Side-chain changes in a minibinder against a bacterial cupin

The site on this bacterial Cupin 2 conserved barrel domain-containing protein posed two chemical problems. A strand offered backbone groups needing hydrogen-bond partners, while the C-terminal tail mixed hydrophobic and acidic side chains. A 93-residue minibinder had to accommodate both. All structures and shifts in binding described here were computed, not measured.

Target sequence: MELSERCIQTLEKEGFVSVYETQDAPGAIYEEHKHEGKVTLFVTEGLFEITLLGQNKHLVTGDRVDIPKDTPYSAVVGPNGCQLVVGEMVDGDF

Starting binder: NALPPVIEFKPYTSPSSLRILREMLLKKLREKGLEEEARLLASMSDEEAKRLIEEGFRGVFDERAAEAAEERLGRGSLLGRLFRLVRAFLAKQ

Backbone model:
């Protein structure tokens, strides 16, 4: 079973209903923001440098980070891009 | 909140996630008094609902995709209105 498939299954078992995979451009910047719901992401390829709760971490293939709801973070995608598998707790409204 | 530009986005909507998302959407639509939209969503097959929700997700990440979907579905139609609501619901994260 491929790493991304395992990550997707893990997120679904943990109760995430919004699960998706992204390919991010080299050097892309996630400016500081926050989500109303919990977000968990896995790095399945490349490098994802995240700053969360005063700590800076370089996430690589196989790494996971849990971003609590209402918690600001920022990130920078590595020089060769990255692939992420992301789960979001949905609290939708319109 | 808008996400940064990505090269590619691929949603994974399992049968269980689809069921939960559809029920959450139906509850919110009924709560807001959007009965025509709720009836349409409730009447959709699982395949139709999955496609609509996944197009909604893509539209959160790609405004051109959202505009194209609205045009295809009919901007003034019931289905077009439902699509805009689904997209807004998913973007509230």
């Amino acid at each position: 079973m491929e790493l991304s498939e395992r990550c997707i299954q893990t997120l679904e078992k943990e109760g995430f209903v919004s699960v998706y995979e992204t390919q991010d451009a080299p050097g892309a910047i996630y400016e500081e923001h926050k989500h109303e719901g919990k977000v968990t992401l896995f790095v399945t390829e490349g490098l994802f440098e995240i700053t969360l709760l005063g700590q800076n971490k370089h996430l690589v293939t196989g790494d996971r980070v849990d971003i609590p709801k209402d918690t600001p973070y920022s990130a920078v995608v590595g020089p060769n891009g990255c692939q992420l598998v992301v789960g979001e707790m949905v609290d939708g409204d319109f | 909140n808008a996400l940064p530009p990505v090269i590619e986005f691929k949603p994974y909507t399992s049968p269980s996630s689809l069921r939960i998302l559809r029920e959450m959407l139906l509850k919110k639509l009924r709560e807001k008094g959007l009965e025509e939209e709720a009836r349409l969503l409730a009447s959709m097959s699982d395949e139709e609902a999955k496609r609509l929700i996944e197009e909604g997700f893509r539209g959160v990440f790609d405004e051109r995709a959202a505009e194209a979907a609205e045009e295809r579905l009919g901007r003034g139609s019931l289905l077009g209105r439902l699509f805009r609501l689904v997209r807004a619901f998913l973007a509230k994260q």

In the starting model, binder residues Ile7, Glu8, Lys10 and Tyr12 made backbone hydrogen bonds along the target strand from Val19 to Gln23. The binder's first and fifth helices met the target's tail, from Val90 to Phe94. Each variant was made from the current lead, initially this design, and compared with it.

The predicted binding outlook for I7V was negative. On the binder's strand, Ile7 had paired with the backbone of target Gln23 and packed against Gln23, Asp24 and Ala25. Valine is one carbon smaller and may have covered that stretch less well, though the variant could not be placed reliably.

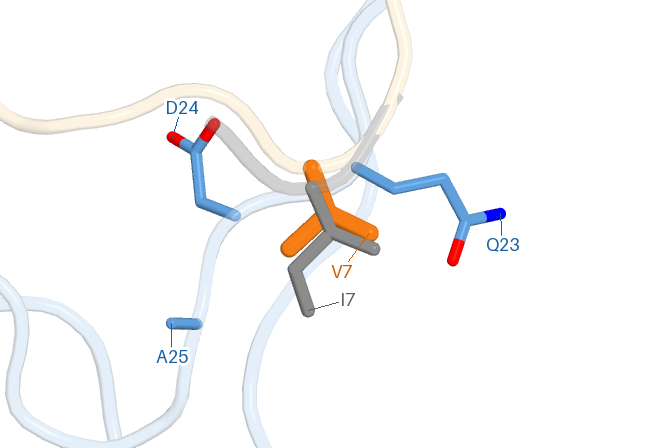
I7V beside target Gln23, Asp24 and Ala25, with the old side chain gray, the new one orange and target residues blue. Dashes in these pictures mark polar contacts in a single prediction; only those that persist from model to model count as bonds in the text.

K10Q was predicted to make binding weaker. Lys10, on the same strand, had shared a backbone hydrogen bond with target Glu21, and the variant's position was uncertain. Glutamine can make that bond too, so the cost may have come from losing positive charge near acidic target residues.

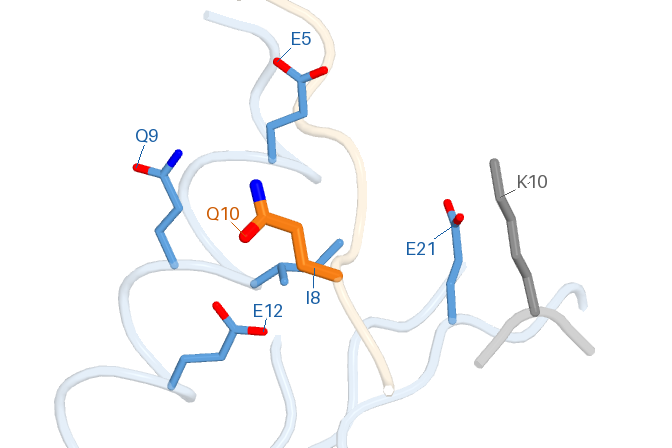
K10Q laid onto the earlier pose, near target Glu5, Ile8, Gln9, Glu12 and Glu21.

Carrying L21F, the binder was predicted to bind more weakly than the current lead. Leu21, in the first helix, had touched target Val17 and Val90. No dependable complex emerged with phenylalanine, whose rigid ring perhaps fitted poorly between the valines.

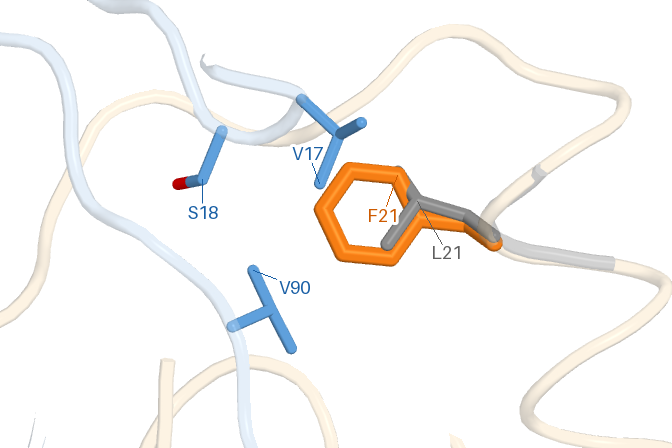
L21F laid onto the earlier pose, with target Val17, Ser18 and Val90.

For K92P, the predicted outlook was strongly positive, and this variant became the current lead. In the binder's terminal loop, Lys92 had rested on target Gly92 and Asp93, whereas proline lay against target His33 and His35. Binder Leu34 and Lys32 gained packing and a hydrogen bond, respectively, with target Phe94. Binder Leu90 reached target Val90 as binder Met24 and Gln93 left it. Proline restricts the backbone and may have favored this arrangement.

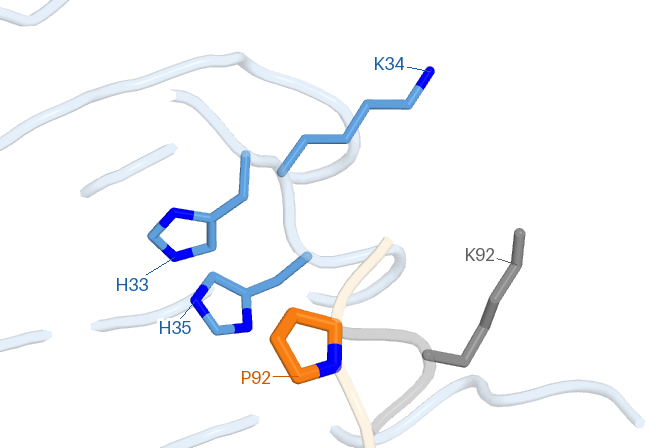
K92P with the old binder laid onto the new pose, beside target His33, Lys34 and His35.

V6A made modelled binding far weaker. Alanine, in the loop before the binder's strand, still touched target Thr22 as valine had. However, binder Ser17 lost its hydrogen bond to target Val17, and binder Leu90 and Pro92 parted from target Val90 and His33, respectively. Valine's bulk may have helped seat the whole binder.

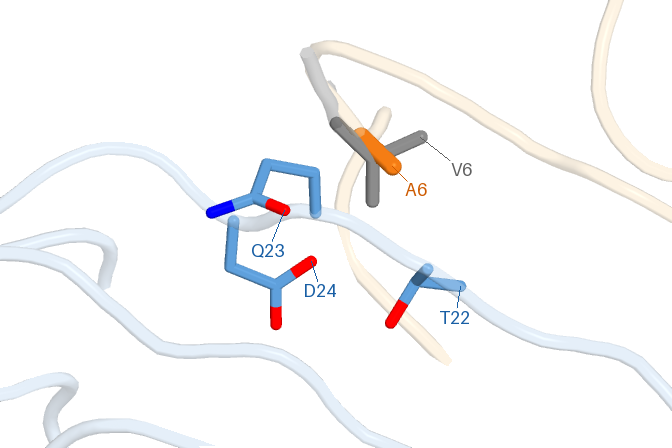
V6A beside target Thr22, Gln23 and Asp24.

With L85F, the design was expected to be a much weaker binder than the current lead. Leu85, in the fifth helix, had packed against target Phe94, and the variant gave no trustworthy pose. The change preserved hydrophobicity, suggesting a problem of size or shape.

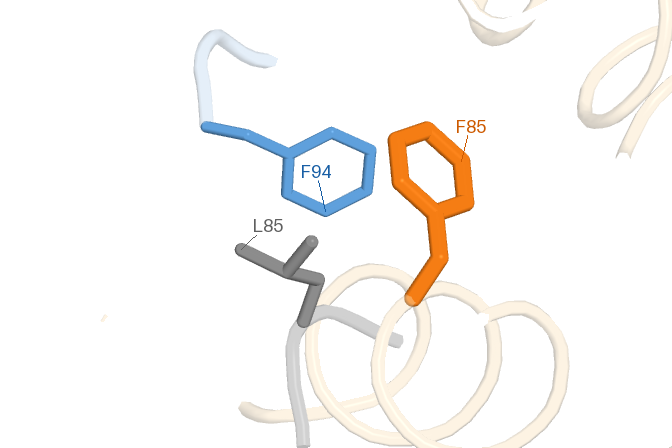
L85F beside target Phe94.

The computed outlook for F61T was strongly negative. Phe61, in the binder's third helix, had lain against target Tyr20. Small, polar threonine presumably could not replace that broad contact, although the model was too uncertain to show new contacts.

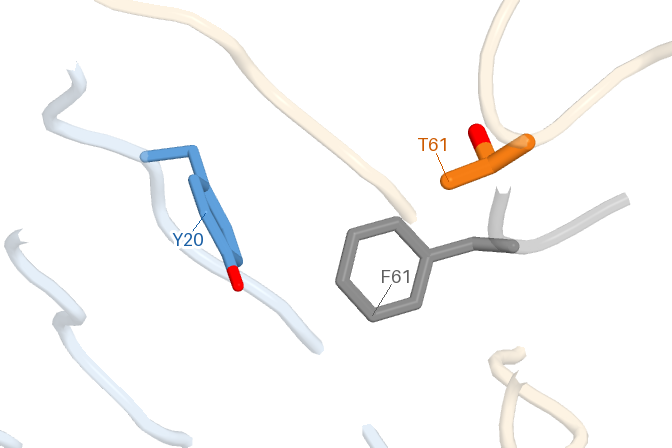
F61T beside target Tyr20.

L34A was expected to weaken binding greatly. Leu34, in a binder loop, had been part of the group surrounding target Phe94. The variant had no well-defined placement, and a lone methyl group probably left that ring less covered.

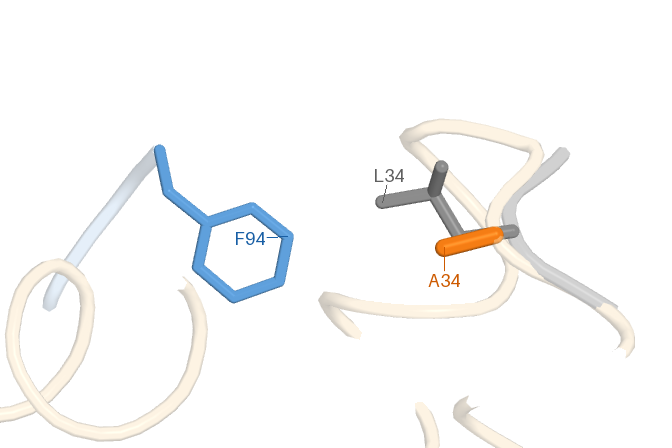
L34A laid onto the earlier pose, with target Phe94.

Carrying L85E, the binder was predicted to hold far less tightly than the current lead. Again, no reliable complex replaced the one in which binder Leu85 met target Phe94. Glutamate would put a charge against a nonpolar ring, where shedding its water is costly. Together with L85F, this suggested that both shape and hydrophobicity mattered here.

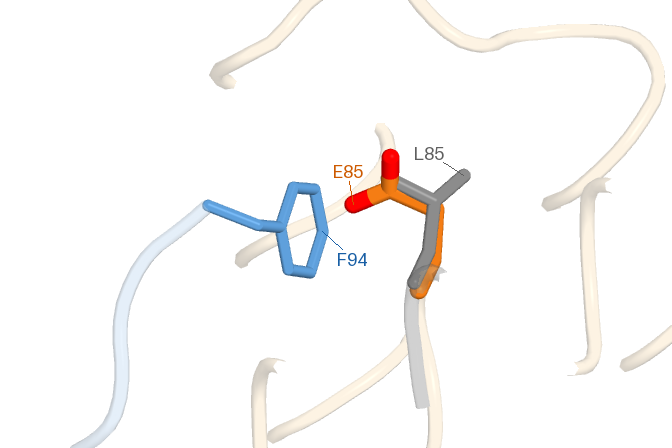
L85E laid onto the earlier pose, with target Phe94.

The predicted outlook for L90F was strongly positive, and the change joined K92P in the current lead. Like leucine, the new ring in the fifth helix packed against target Val90. Binder Met24 regained that valine, while binder Phe57 lost touch with target Ser18. The larger side chain may have enclosed the valine more fully.

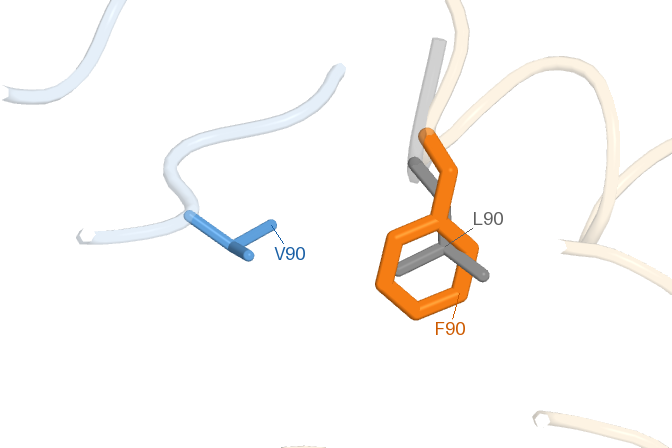
L90F beside target Val90.

F61L made computed binding much weaker. Leucine kept the contact with target Tyr20, but the binder's N-terminal contacts changed. Binder Leu3 left target Tyr30 and His33, and binder Pro4 left target Ile29. New contacts from binder Pro5 to target Ala25 and Ala28, and from binder Phe57 to target Ser18, apparently did not compensate. Both replacements of Phe61 pointed to a preference for an aromatic ring.

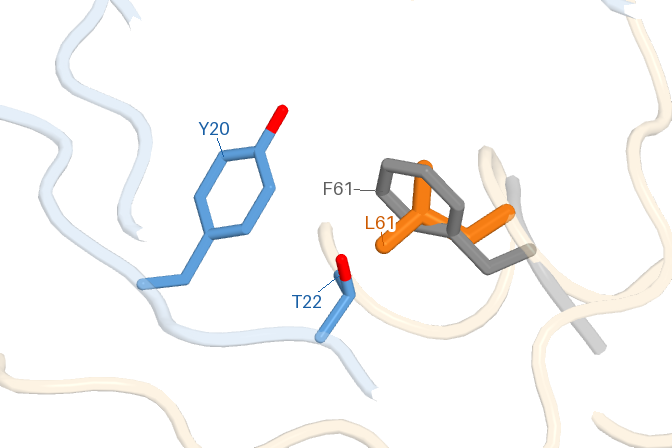
F61L beside target Tyr20 and Thr22.

With V6G, the design was expected to bind far more weakly than the current lead. Glycine exchanged valine's packing against target Thr22 for a backbone hydrogen bond with target Ala25. Neighboring binder Ile7 picked up Thr22 but lost both its backbone bond and its packing with target Gln23. As with alanine, removing bulk seemed to unsettle the interface, and glycine's flexibility may have contributed.

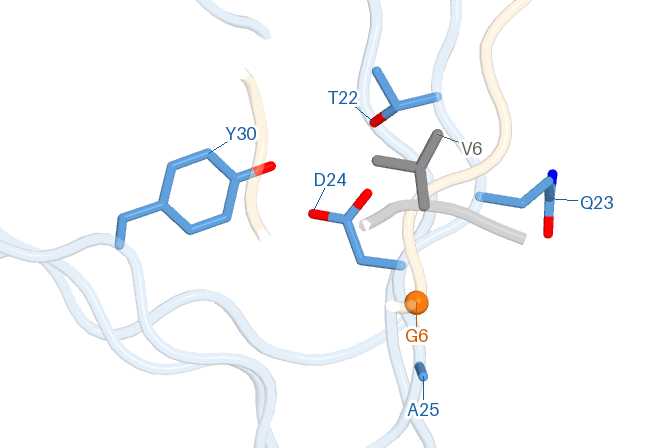
V6G with target Thr22, Gln23, Asp24, Ala25 and Tyr30.

The computed binding outlook for F57Q was positive, and the change was carried into the current lead. Phe57, in the binder's third helix, had by then been resting against target Tyr20. Glutamine instead hydrogen-bonded to target Ser18. A polar partner for that hydroxyl may have outweighed the losses elsewhere: binder Ser17's hydrogen bond to target Val17, and the contacts of binder Leu21 and Met24 with target Val90.

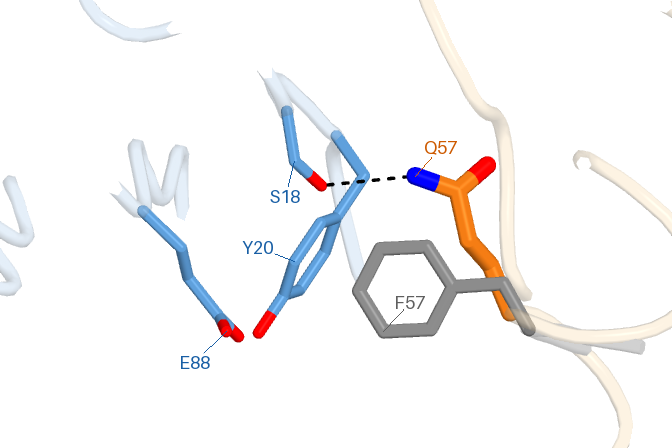
F57Q with target Ser18, Tyr20 and Glu88.

P11I was predicted to reduce binding. At this position in the binder's strand, both proline and isoleucine only grazed target Val19 and Tyr20, and binder Phe9 gained a contact with target Thr22. The contacts did not explain the decline.

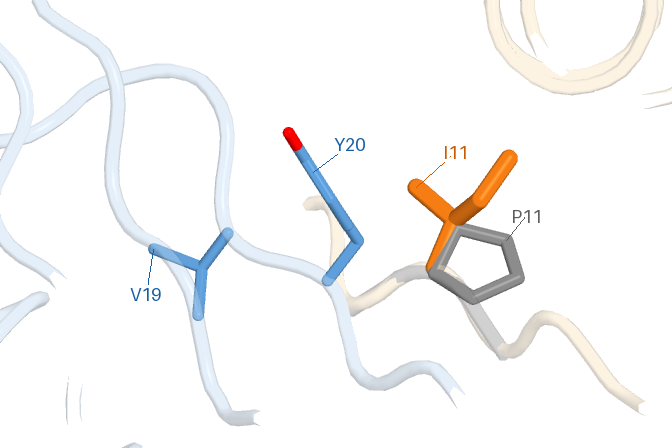
P11I beside target Val19 and Tyr20.

Carrying Y12R, the binder was predicted to be much weaker than the current lead. Tyr12, in the loop after the binder's strand, had packed against target Ile8 and hydrogen-bonded to target Glu21 and the Val19 backbone. With arginine the binder shifted, and the residue instead packed against Glu21 and paired with its backbone. Binder Ser14 gained a hydrogen bond to target Glu12, but binder Leu3 and Pro4 lost contacts. A positive charge apparently could not replace tyrosine's combination of ring and hydroxyl.

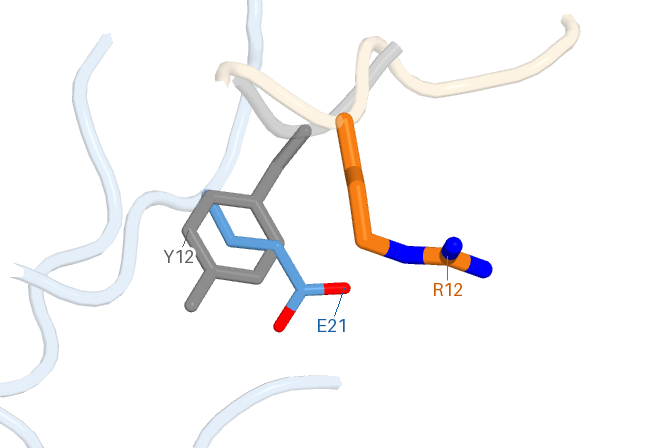
Y12R with the old binder laid onto the new pose, beside target Glu21.

The predicted binding outlook for I7L was roughly neutral, and the current lead kept isoleucine. Leucine preserved the backbone bond with target Gln23 and the packing along Gln23, Asp24 and Ala25. Alongside I7V, made in an earlier background, this suggested that size mattered more than branching.

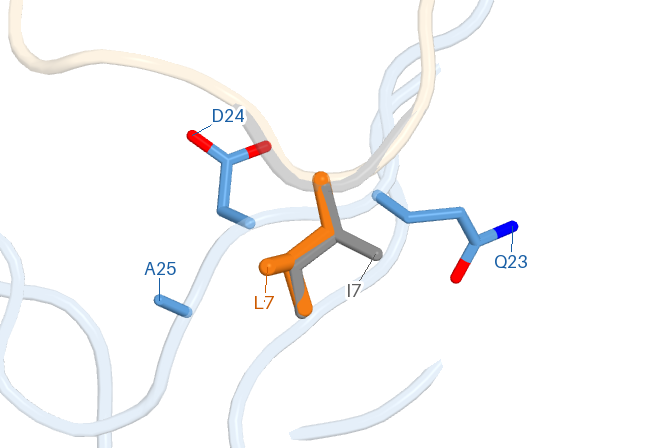
I7L beside target Gln23, Asp24 and Ala25.

The best design overall was F57Q/L90F/K92P. It was predicted to bind far better than the start, with a confidently modelled interface.

Final binder: NALPPVIEFKPYTSPSSLRILREMLLKKLREKGLEEEARLLASMSDEEAKRLIEEGQRGVFDERAAEAAEERLGRGSLLGRLFRLVRAFFAPQ

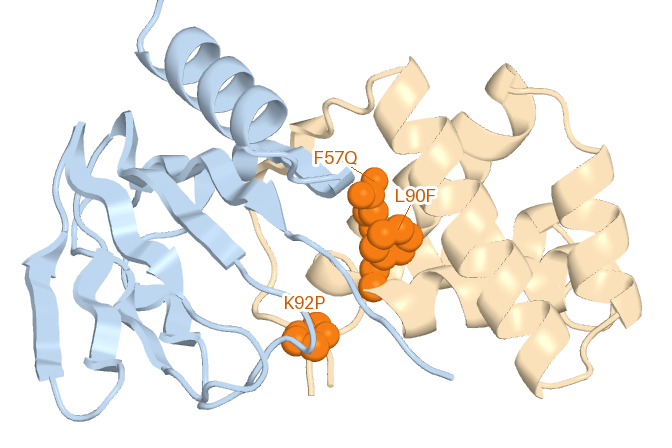
The final complex, with the target pale blue, the binder pale orange and the side chains of F57Q/L90F/K92P as orange spheres.

Along the target's strand, the predictions favored backbone pairing supported by substantial side chains. These were binder Val6 against target Thr22, isoleucine or leucine at binder position 7, binder Tyr12 reaching target Ile8 and Glu21, and binder Phe61 against target Tyr20. They also favored keeping binder Lys10 and Pro11, and giving target Ser18 a polar partner in binder Gln57.

At the tail, the favored design surrounded target Phe94 with binder Leu29, Leu34, Leu85 and Phe89, while binder Lys28 and Lys32 formed salt bridges with target Asp93. Of these, only Leu34 and Leu85 were varied. The predictions preferred binder Phe90 against target Val90 and binder Pro92 against target His33 and His35. They argued against shrinking binder positions 6, 7, 34 or 61, putting arginine at 12 or glutamate at 85, and replacing the leucines at 21 or 85 with phenylalanine.